User: The target is the DUF669 domain-containing protein. Two sequences to start from.
Target sequence: MSFFGNIDTQESSFEMTGGDLAPIPKDTRVLAICEEAKNSEYNGDRYINLKWRVSQPAEFANRVLFQKLRVYSLDKAEAHKRMLAAIATNAGGKLFAAMQKAGEQEPSDMSLSTITNSPMVLLLDVWELDDKSKSGNWVKSVSARKAGSAQAQQAVKPAQAPAPTPPPSDVFEDDIPF
Starting binder: SEEEIKKKLKKKIIKLVDKLVEAYKKLGKEDEATYVQYEYYQYLAENKNDFTVEELEDSIKELEKELEEAEKEAEEN

A model of the two together, with the target as the first chain:
Amino acid sequence: MSFFGNIDTQESSFEMTGGDLAPIPKDTRVLAICEEAKNSEYNGDRYINLKWRVSQPAEFANRVLFQKLRVYSLDKAEAHKRMLAAIATNAGGKLFAAMQKAGEQEPSDMSLSTITNSPMVLLLDVWELDDKSKSGNWVKSVSARKAGSAQAQQAVKPAQAPAPTPPPSDVFEDDIPF
Amino acid sequence: SEEEIKKKLKKKIIKLVDKLVEAYKKLGKEDEATYVQYEYYQYLAENKNDFTVEELEDSIKELEKELEEAEKEAEEN
Repeated sequence: MSFFGNIDTQESSFEMTGGDLAPIPKDTRVLAICEEAKNSEYNGDRYINLKWRVSQPAEFANRVLFQKLRVYSLDKAEAHKRMLAAIATNAGGKLFAAMQKAGEQEPSDMSLSTITNSPMVLLLDVWELDDKSKSGNWVKSVSARKAGSAQAQQAVKPAQAPAPTPPPSDVFEDDIPF
Repeated sequence: SEEEIKKKLKKKIIKLVDKLVEAYKKLGKEDEATYVQYEYYQYLAENKNDFTVEELEDSIKELEKELEEAEKEAEEN
């Protein structure tokens, strides 16, 4: 037993991979927590870099994903700012309050840190190189945990709220104690 | 042709990133390995036809420098 430790000795299948994981399939929803959000710069481009860690579903748990938000770009900033705002809203809105309190015109790393540790749902897409030799994920959209969590998946079935009024008490009047 | 030159330069970028990823993995820097793949492969995928030859050559120079540093560190461990 000790040689195999915690390995499932009844599992009959295994695939040896070289450390590169296949991307999470297109249009998969995952529950994730942002572990880091900070300003970065590369080749003169300023942006906000988010590091996400997937928590659900279990088959993708602990995957790390990066998201680049080009909120300082002359031609892309509006869409990326809207994405940042949606993320901040799903994290409880603390970014907006922190920036307002500090009088910030651009989000500081300290204010960005308020995004971290708040679970939310990411809808993922896949990117591939032209020759398909490499692939990975990017974040297509974000939504609130309750809307996309495993719990919300169960609750979504229907319009969720049946009419609150029960049917008439045609269930035998003599049967109803009150 | 200019397209063939860009294609060769993109292939060189991919090979350099592969080497850089391996160096980061030897250093136990799995997050950096994932980030570098994201930074370059996703960038190439997003901007298929937007690169100039000069931009691709500049990326190669920066990758070669970063790879040299990472490989030196990995060999010391």

Advisor: Everything said here about structure and binding comes from a structure prediction model; none of it has been measured.

User: Start with Y35A + E39D, both on the binder's second helix. In the parent, binder Tyr35 hydrogen-bonds to target Tyr47 and packs against target Phe66, while binder Glu39 packs on target Tyr42 and forms a salt bridge with target Lys68. Is the double mutant predicted to bind better or worse than the parent?

Advisor: Neither; predicted binding looks about equal, and the parent stays. Binder Ala35 still rests on target Phe66, but the bond to Tyr47 is gone and binder Asp39 only grazes target Lys68. Binder Asp31 gains a salt bridge with target Arg53, which may offset the losses. Because the mutations came together, neither can be judged alone.

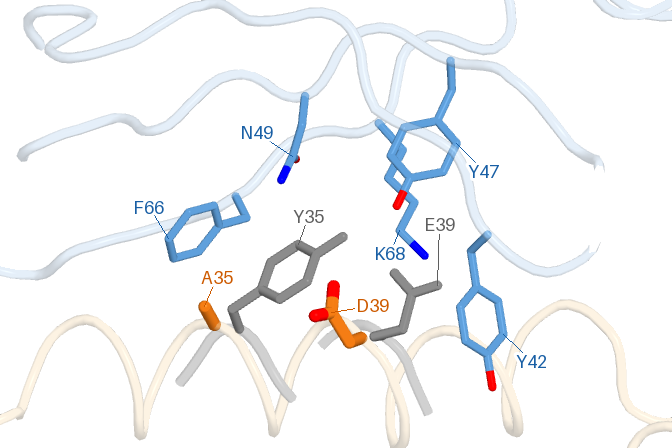
Y35A + E39D, with old side chains in gray, new ones in orange and target residues, including Phe66 and Lys68, in blue. Here and below, any dashes link polar atoms that lie close in one sampled model; some don't hold up in repeat predictions, and the text doesn't count them.

User: Next, K48R, in the loop after helix 2. Binder Lys48 packs on target Asp130 and pairs with its opposite charge. Is this mutant a stronger predicted binder?

Advisor: No, it is predicted to bind about as well, so the parent is unchanged. The model doesn't place Arg48 with confidence, so no new contact can be read. The mutation does keep the positive charge, which may be why little changes.

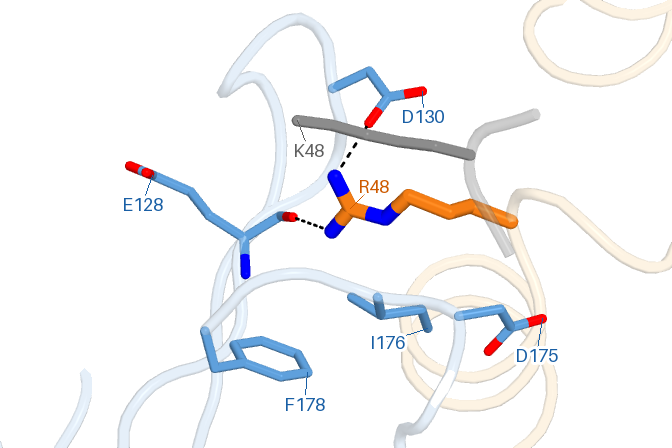
K48R, near target Glu128, Asp130 and Phe178.

User: Now K25R + E62H. Binder Lys25, on helix 1, has no steady contact with the target; binder Glu62, on helix 3, lightly touches target Tyr42 and Asn43. Real talk, is this pair bad news for predicted binding?

Advisor: No, good news: predicted binding rises, and this double mutant becomes the parent. Binder Arg25 forms a salt bridge with target Asp20, and binder His62 packs on target Tyr42. Nearby, binder Gln37 now hydrogen-bonds to target Asp20, and binder Tyr35 bonds to target Asn49 instead of Tyr47. The opposite charges at Arg25 and Asp20 probably help, but the two mutations' shares can't be separated.

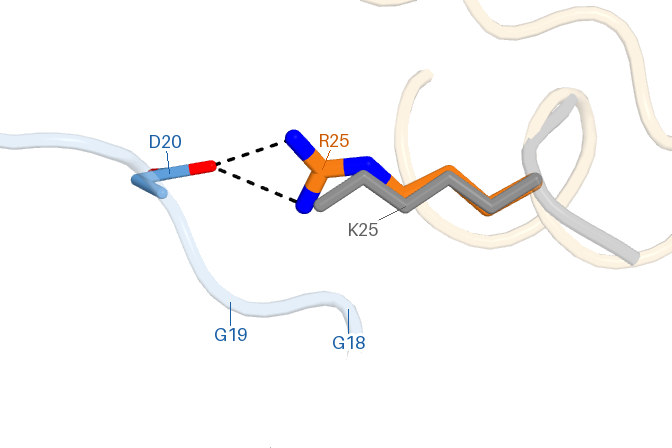
K25R, beside target Gly18, Gly19 and Asp20.

User: From that new parent, take D31G on helix 2. Binder Asp31 holds a salt bridge with target Lys51. Can the mutant out-bind the parent in the predictions?

Advisor: No, it falls short: predicted binding is worse, and the parent stays. Glycine has no side chain to offer Lys51, and the model finds no placement it trusts for the new residue. Loss of the negative charge is the likely reason.

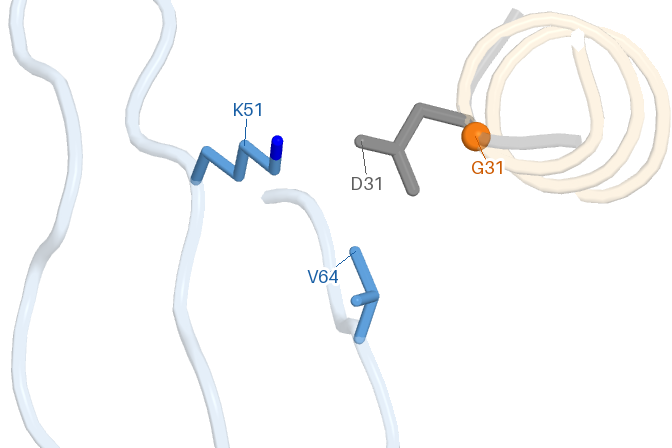
D31G, laid onto the parent's pose, with target Lys51 and Val64.

User: What does N49D do to predicted affinity? Binder Asn49 sits in the loop after helix 2 and hydrogen-bonds to target Lys76.

Advisor: It leaves it about unchanged, and the parent carries on. Binder Asp49 makes no steady contact with the target. Elsewhere, binder Asp31 pairs with target Arg53, binder Gln42 hydrogen-bonds to target Trp127, and binder Lys48 pairs with target Asp130. Those gains may make up for the lost bond.

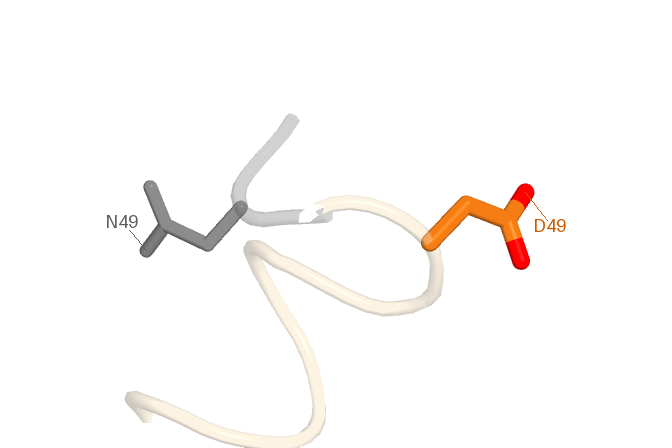
N49D, with the old binder laid onto the new pose; no target residue is close enough to be drawn.

User: Then S59A on helix 3, where binder Ser59 just brushes target Tyr42. Better or worse than the parent, by prediction?

Advisor: Neither; the two are predicted to be about level, and the parent is kept. Binder Ala59 has no steady contact, though binder Gln42 picks up a hydrogen bond to target Trp127. So little was touching at position 59 that there was probably little to lose.

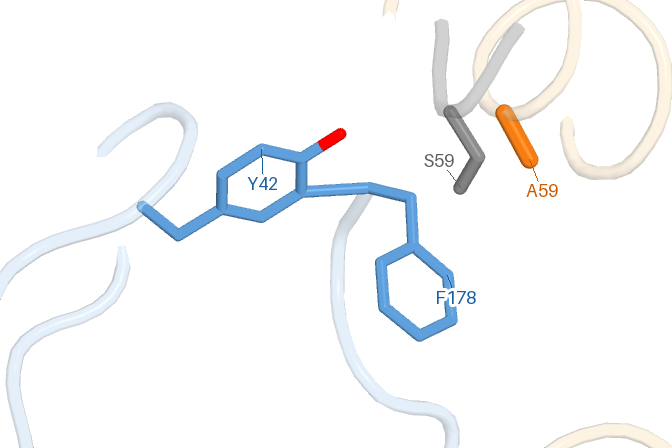
S59A, with target Tyr42 and Phe178.

User: Back to position 31 with D31Q. Binder Asp31 still has its salt bridge with target Lys51, and glutamine is polar but uncharged. Is this a stronger predicted binder?

Advisor: No, it's a weaker one by prediction, and the parent holds. The model gives no trustworthy placement for Gln31. As with glycine, the missing negative charge is the likely problem; polarity alone doesn't seem to replace it.

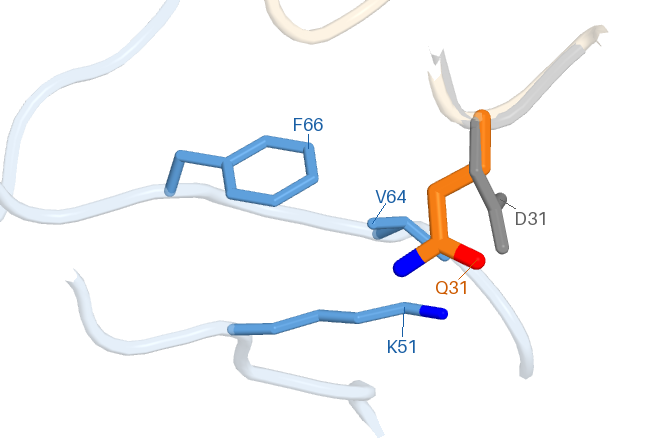
D31Q, laid onto the parent's pose, with target Lys51, Val64 and Phe66.

User: D58E, on helix 3, lengthens an acid by one carbon. Binder Asp58 lightly touches target Tyr42 and Asn43. Is it bad news for predicted binding?

Advisor: It's neutral news: predicted binding is about the same, and the parent is unchanged. Binder Glu58 still grazes target Asn43 but no longer Tyr42. The charge is kept and the contact was slight to begin with, so a small effect makes sense.

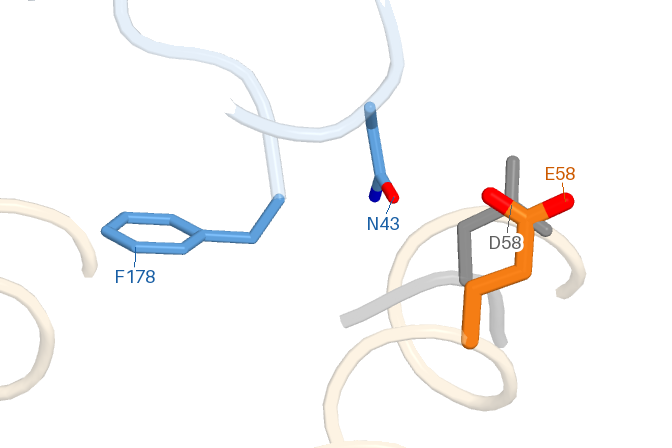
D58E, close to target Asn43 and Phe178.

User: What about A45P? Binder Ala45 is on helix 2 and packs on target Trp127 and Leu129. Can the mutant out-bind the parent in the model?

Advisor: No, it is predicted to bind worse, so the parent stays. No reliable contacts can be read for Pro45. Proline fits poorly within a helix, so it may disturb the very helix that carries most of the interface.

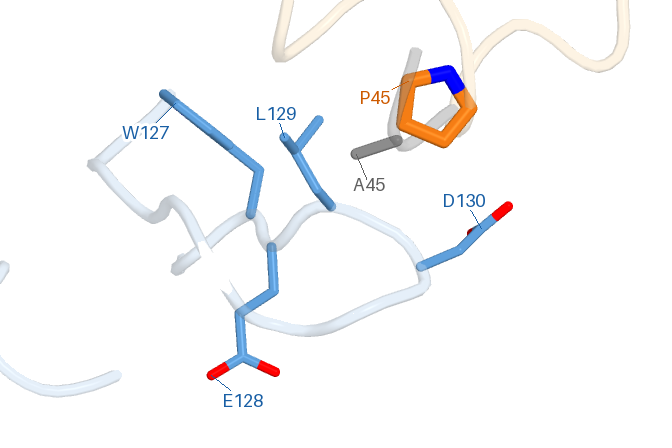
A45P, facing target Trp127, Glu128, Leu129 and Asp130.

User: Q42H, also on helix 2. Binder Gln42 packs on target Trp127 and Trp138. What happens to predicted affinity?

Advisor: The mutation raises it, and Q42H joins the parent. Binder His42 keeps its packing on target Trp127, though the contact with Trp138 is no longer seen in this model. An aromatic ring against tryptophan is a plausible reason for the gain.

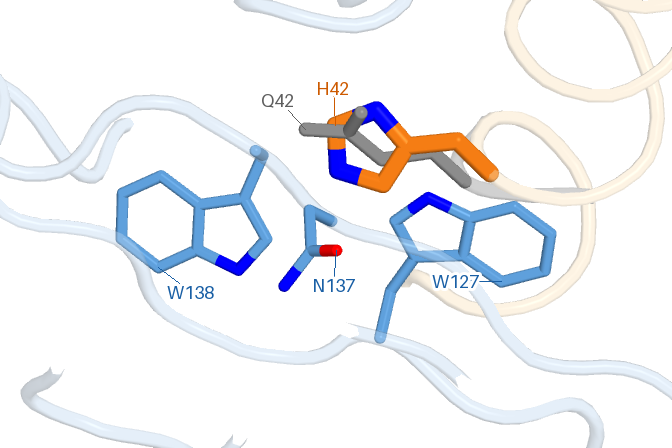
Q42H, with target Trp127, Asn137 and Trp138.

User: With that parent, R25D reverses the charge on helix 1. Binder Arg25 has its salt bridge with target Asp20. Is predicted binding better or worse?

Advisor: Worse, and the parent keeps Arg25. Binder Asp25 has no steady contact with the target, and binder Gln37 loses its hydrogen bond to target Asp20. Binder Asp31 also stops packing on target Lys51. Placing a negative charge near target Asp20 is the likely fault.

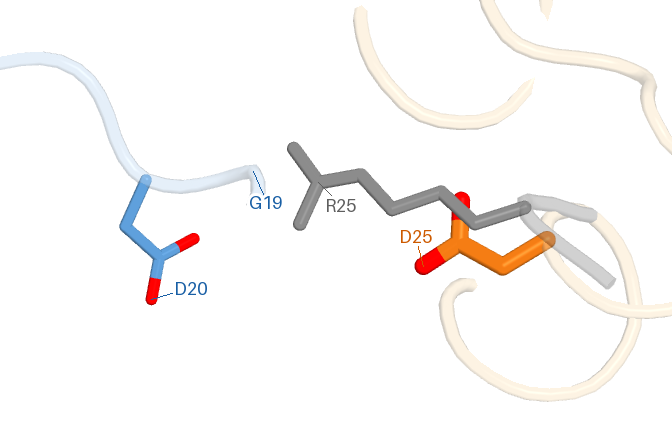
R25D, near target Gly19 and Asp20.

User: S59L returns to helix 3 with a larger, greasy side chain in place of binder Ser59, which barely meets target Tyr42. Is this one a stronger predicted binder?

Advisor: No, it is predicted to bind about as well, and the parent stays. Binder Leu59 also only brushes target Tyr42. The added size seems to find no new surface to cover.

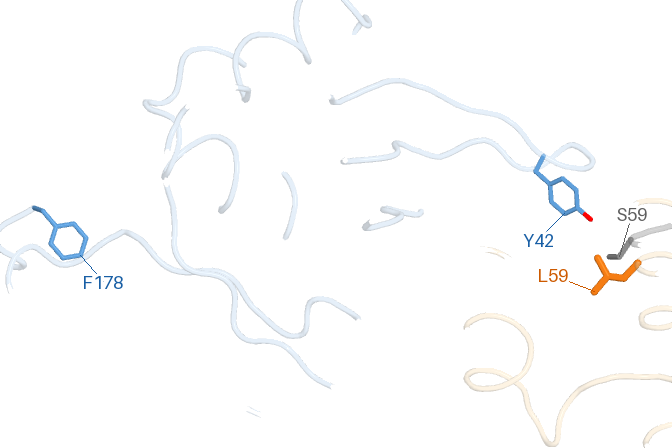
S59L, with target Tyr42 and Phe178.

User: D31W + N49V next. Binder Asp31 packs on target Lys51 and pairs with its charge; binder Asn49 has no steady contact in this parent. Bad news for predicted binding?

Advisor: Yes, and severely: predicted binding is far worse, so the parent is kept. Neither new residue gets a confident placement. Losing the acid at 31 fits the earlier results there, but this pair doesn't show how much each mutation contributes.

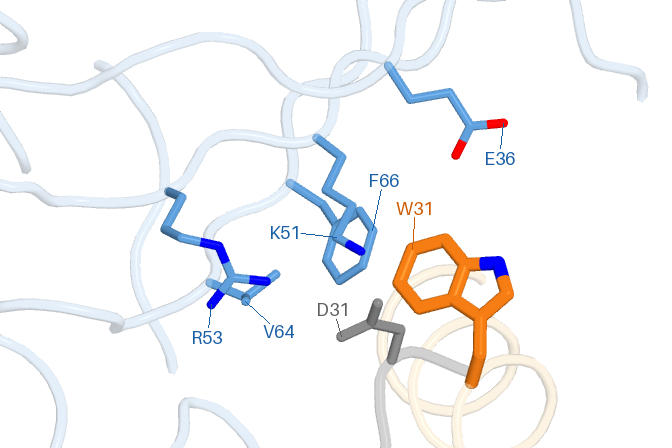
D31W, with target residues including Lys51, Arg53 and Phe66.

User: T34Y, on helix 2, swaps a small side chain for a large aromatic one. Binder Thr34 packs on target Phe66. Can it out-bind the parent, by prediction?

Advisor: No, it falls far short in the predictions, and Thr34 remains in the parent. The model no longer settles on a confident placement for this residue. Tyrosine is probably too bulky for the space beside Phe66.

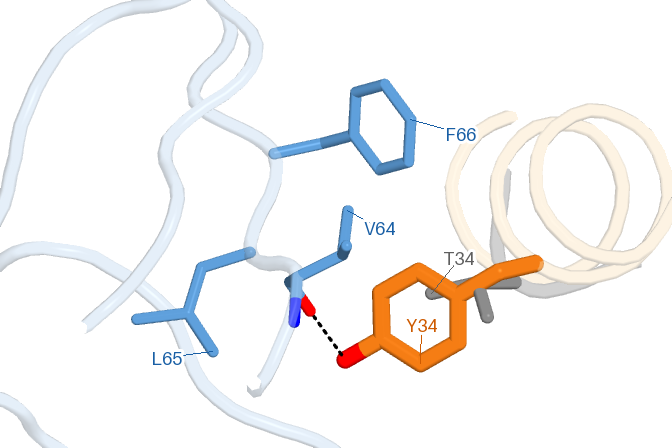
T34Y, against target Val64, Leu65 and Phe66.

User: E39Q removes a charge from helix 2. Binder Glu39 has a salt bridge with target Lys68. What does the mutation do to predicted affinity?

Advisor: It raises it, and E39Q is carried forward. Binder Gln39 makes a hydrogen bond to target Lys68 in place of the salt bridge. That exchange alone doesn't explain a gain, so the reason stays open.

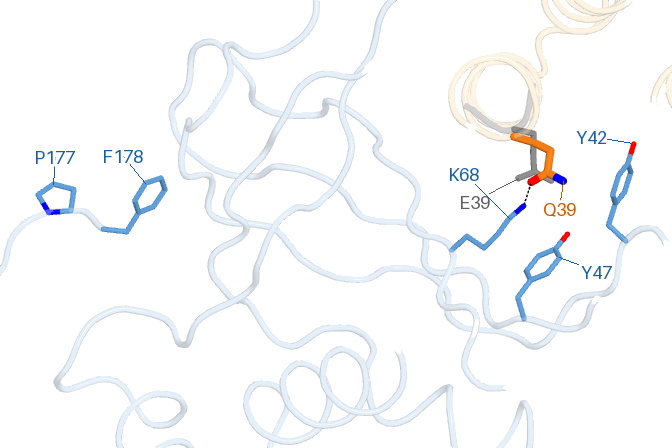
E39Q, with target residues including Tyr42, Lys68 and Phe178.

User: From this parent, D31L. Binder Asp31 now packs on target Lys51 and forms salt bridges with both Lys51 and Arg53. Is the mutant predicted to be better or worse?

Advisor: Far worse, so Asp31 stays in the parent. Binder Leu31 packs on target Val64, but the binder's predicted pose shifts. A greasy side chain can't pair with the two positive charges, which is the likely cost.

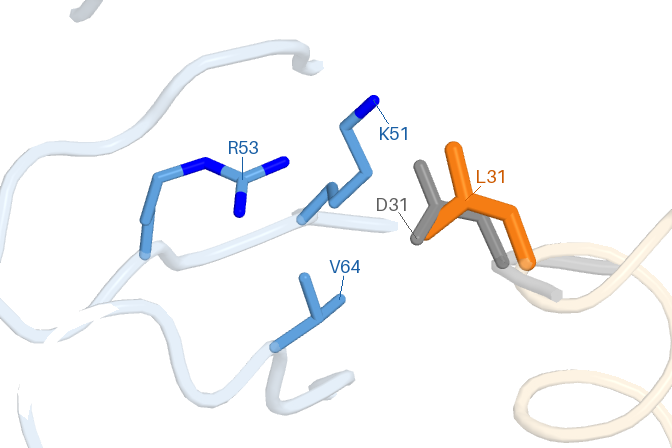
D31L, with target Lys51, Arg53 and Val64.

User: And Y43R, on helix 2, where binder Tyr43 only grazes target Arg70. Is it a stronger predicted binder?

Advisor: Yes, predicted binding is stronger, and the mutant replaces its parent. Binder Arg43 packs on target Phe178, despite sitting near the like charges of target Arg70 and Lys76. Binder Tyr35 gains a hydrogen bond to target Asp175 and packing on Ile176, and binder Gln39 gains a hydrogen bond to target Asn49. These added contacts probably outweigh the repulsion.

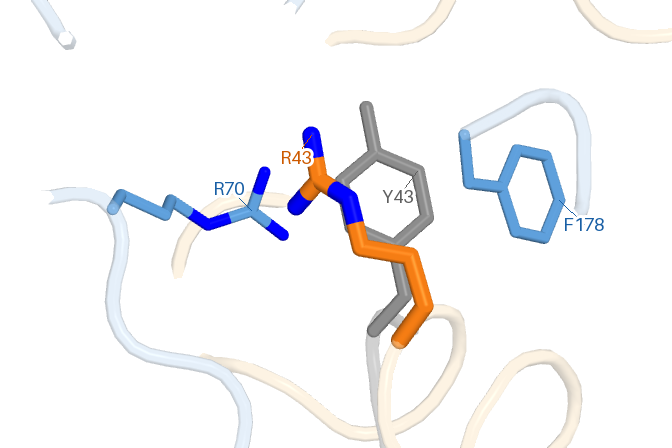
Y43R, with target Arg70 and Phe178.

User: Which design is best overall?

Advisor: That last mutant. It carries K25R + E62H, Q42H, E39Q and Y43R, and is predicted to bind far better than the starting design.
Final binder: SEEEIKKKLKKKIIKLVDKLVEAYRKLGKEDEATYVQYQYYHRLAENKNDFTVEELEDSIKHLEKELEEAEKEAEEN

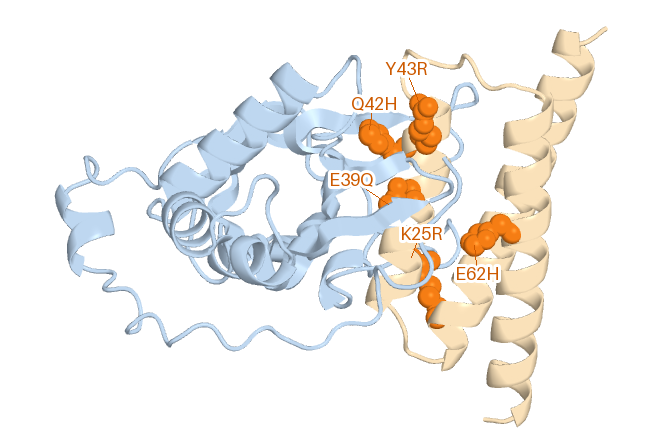
The whole final complex, with the target in pale blue, the binder in pale orange and the changed side chains as orange spheres.

User: So what does this target want from a binder?

Advisor: The predictions favor a well-formed second helix carrying most of the interface. Its clearest need is an acid at position 31, facing target Lys51 and Arg53: glycine, glutamine and leucine are all predicted to be worse there, as is tryptophan, though that was tested alongside N49V.

Position 34 favors something small beside target Phe66; threonine suits it and tyrosine does not. Position 42 favors histidine over glutamine against target Trp127. Position 45 favors alanine, and proline is best avoided. At position 39, neutral glutamine is favored over glutamate, for reasons the contacts leave unclear.

On helix 1, position 25 favors a positive charge near target Asp20. An acid there is predicted to hurt, though arginine's own gain over lysine is tangled up with E62H.

The target's tail also matters. In the final model, binder Tyr35, Tyr40, Arg43, Leu44, Phe51, Leu56, Ser59 and His62 all pack against parts of the stretch from Val171 to Phe178. Arginine at 43 is favored there even with positive charges nearby. Most of the other tail contacts were never tested one at a time, so they are reasonable to keep rather than proven needs.

Positions 48, 49, 58 and 59 look more forgiving: the single mutations tried there barely move the prediction. They offer room for change, but no clear route to stronger predicted binding.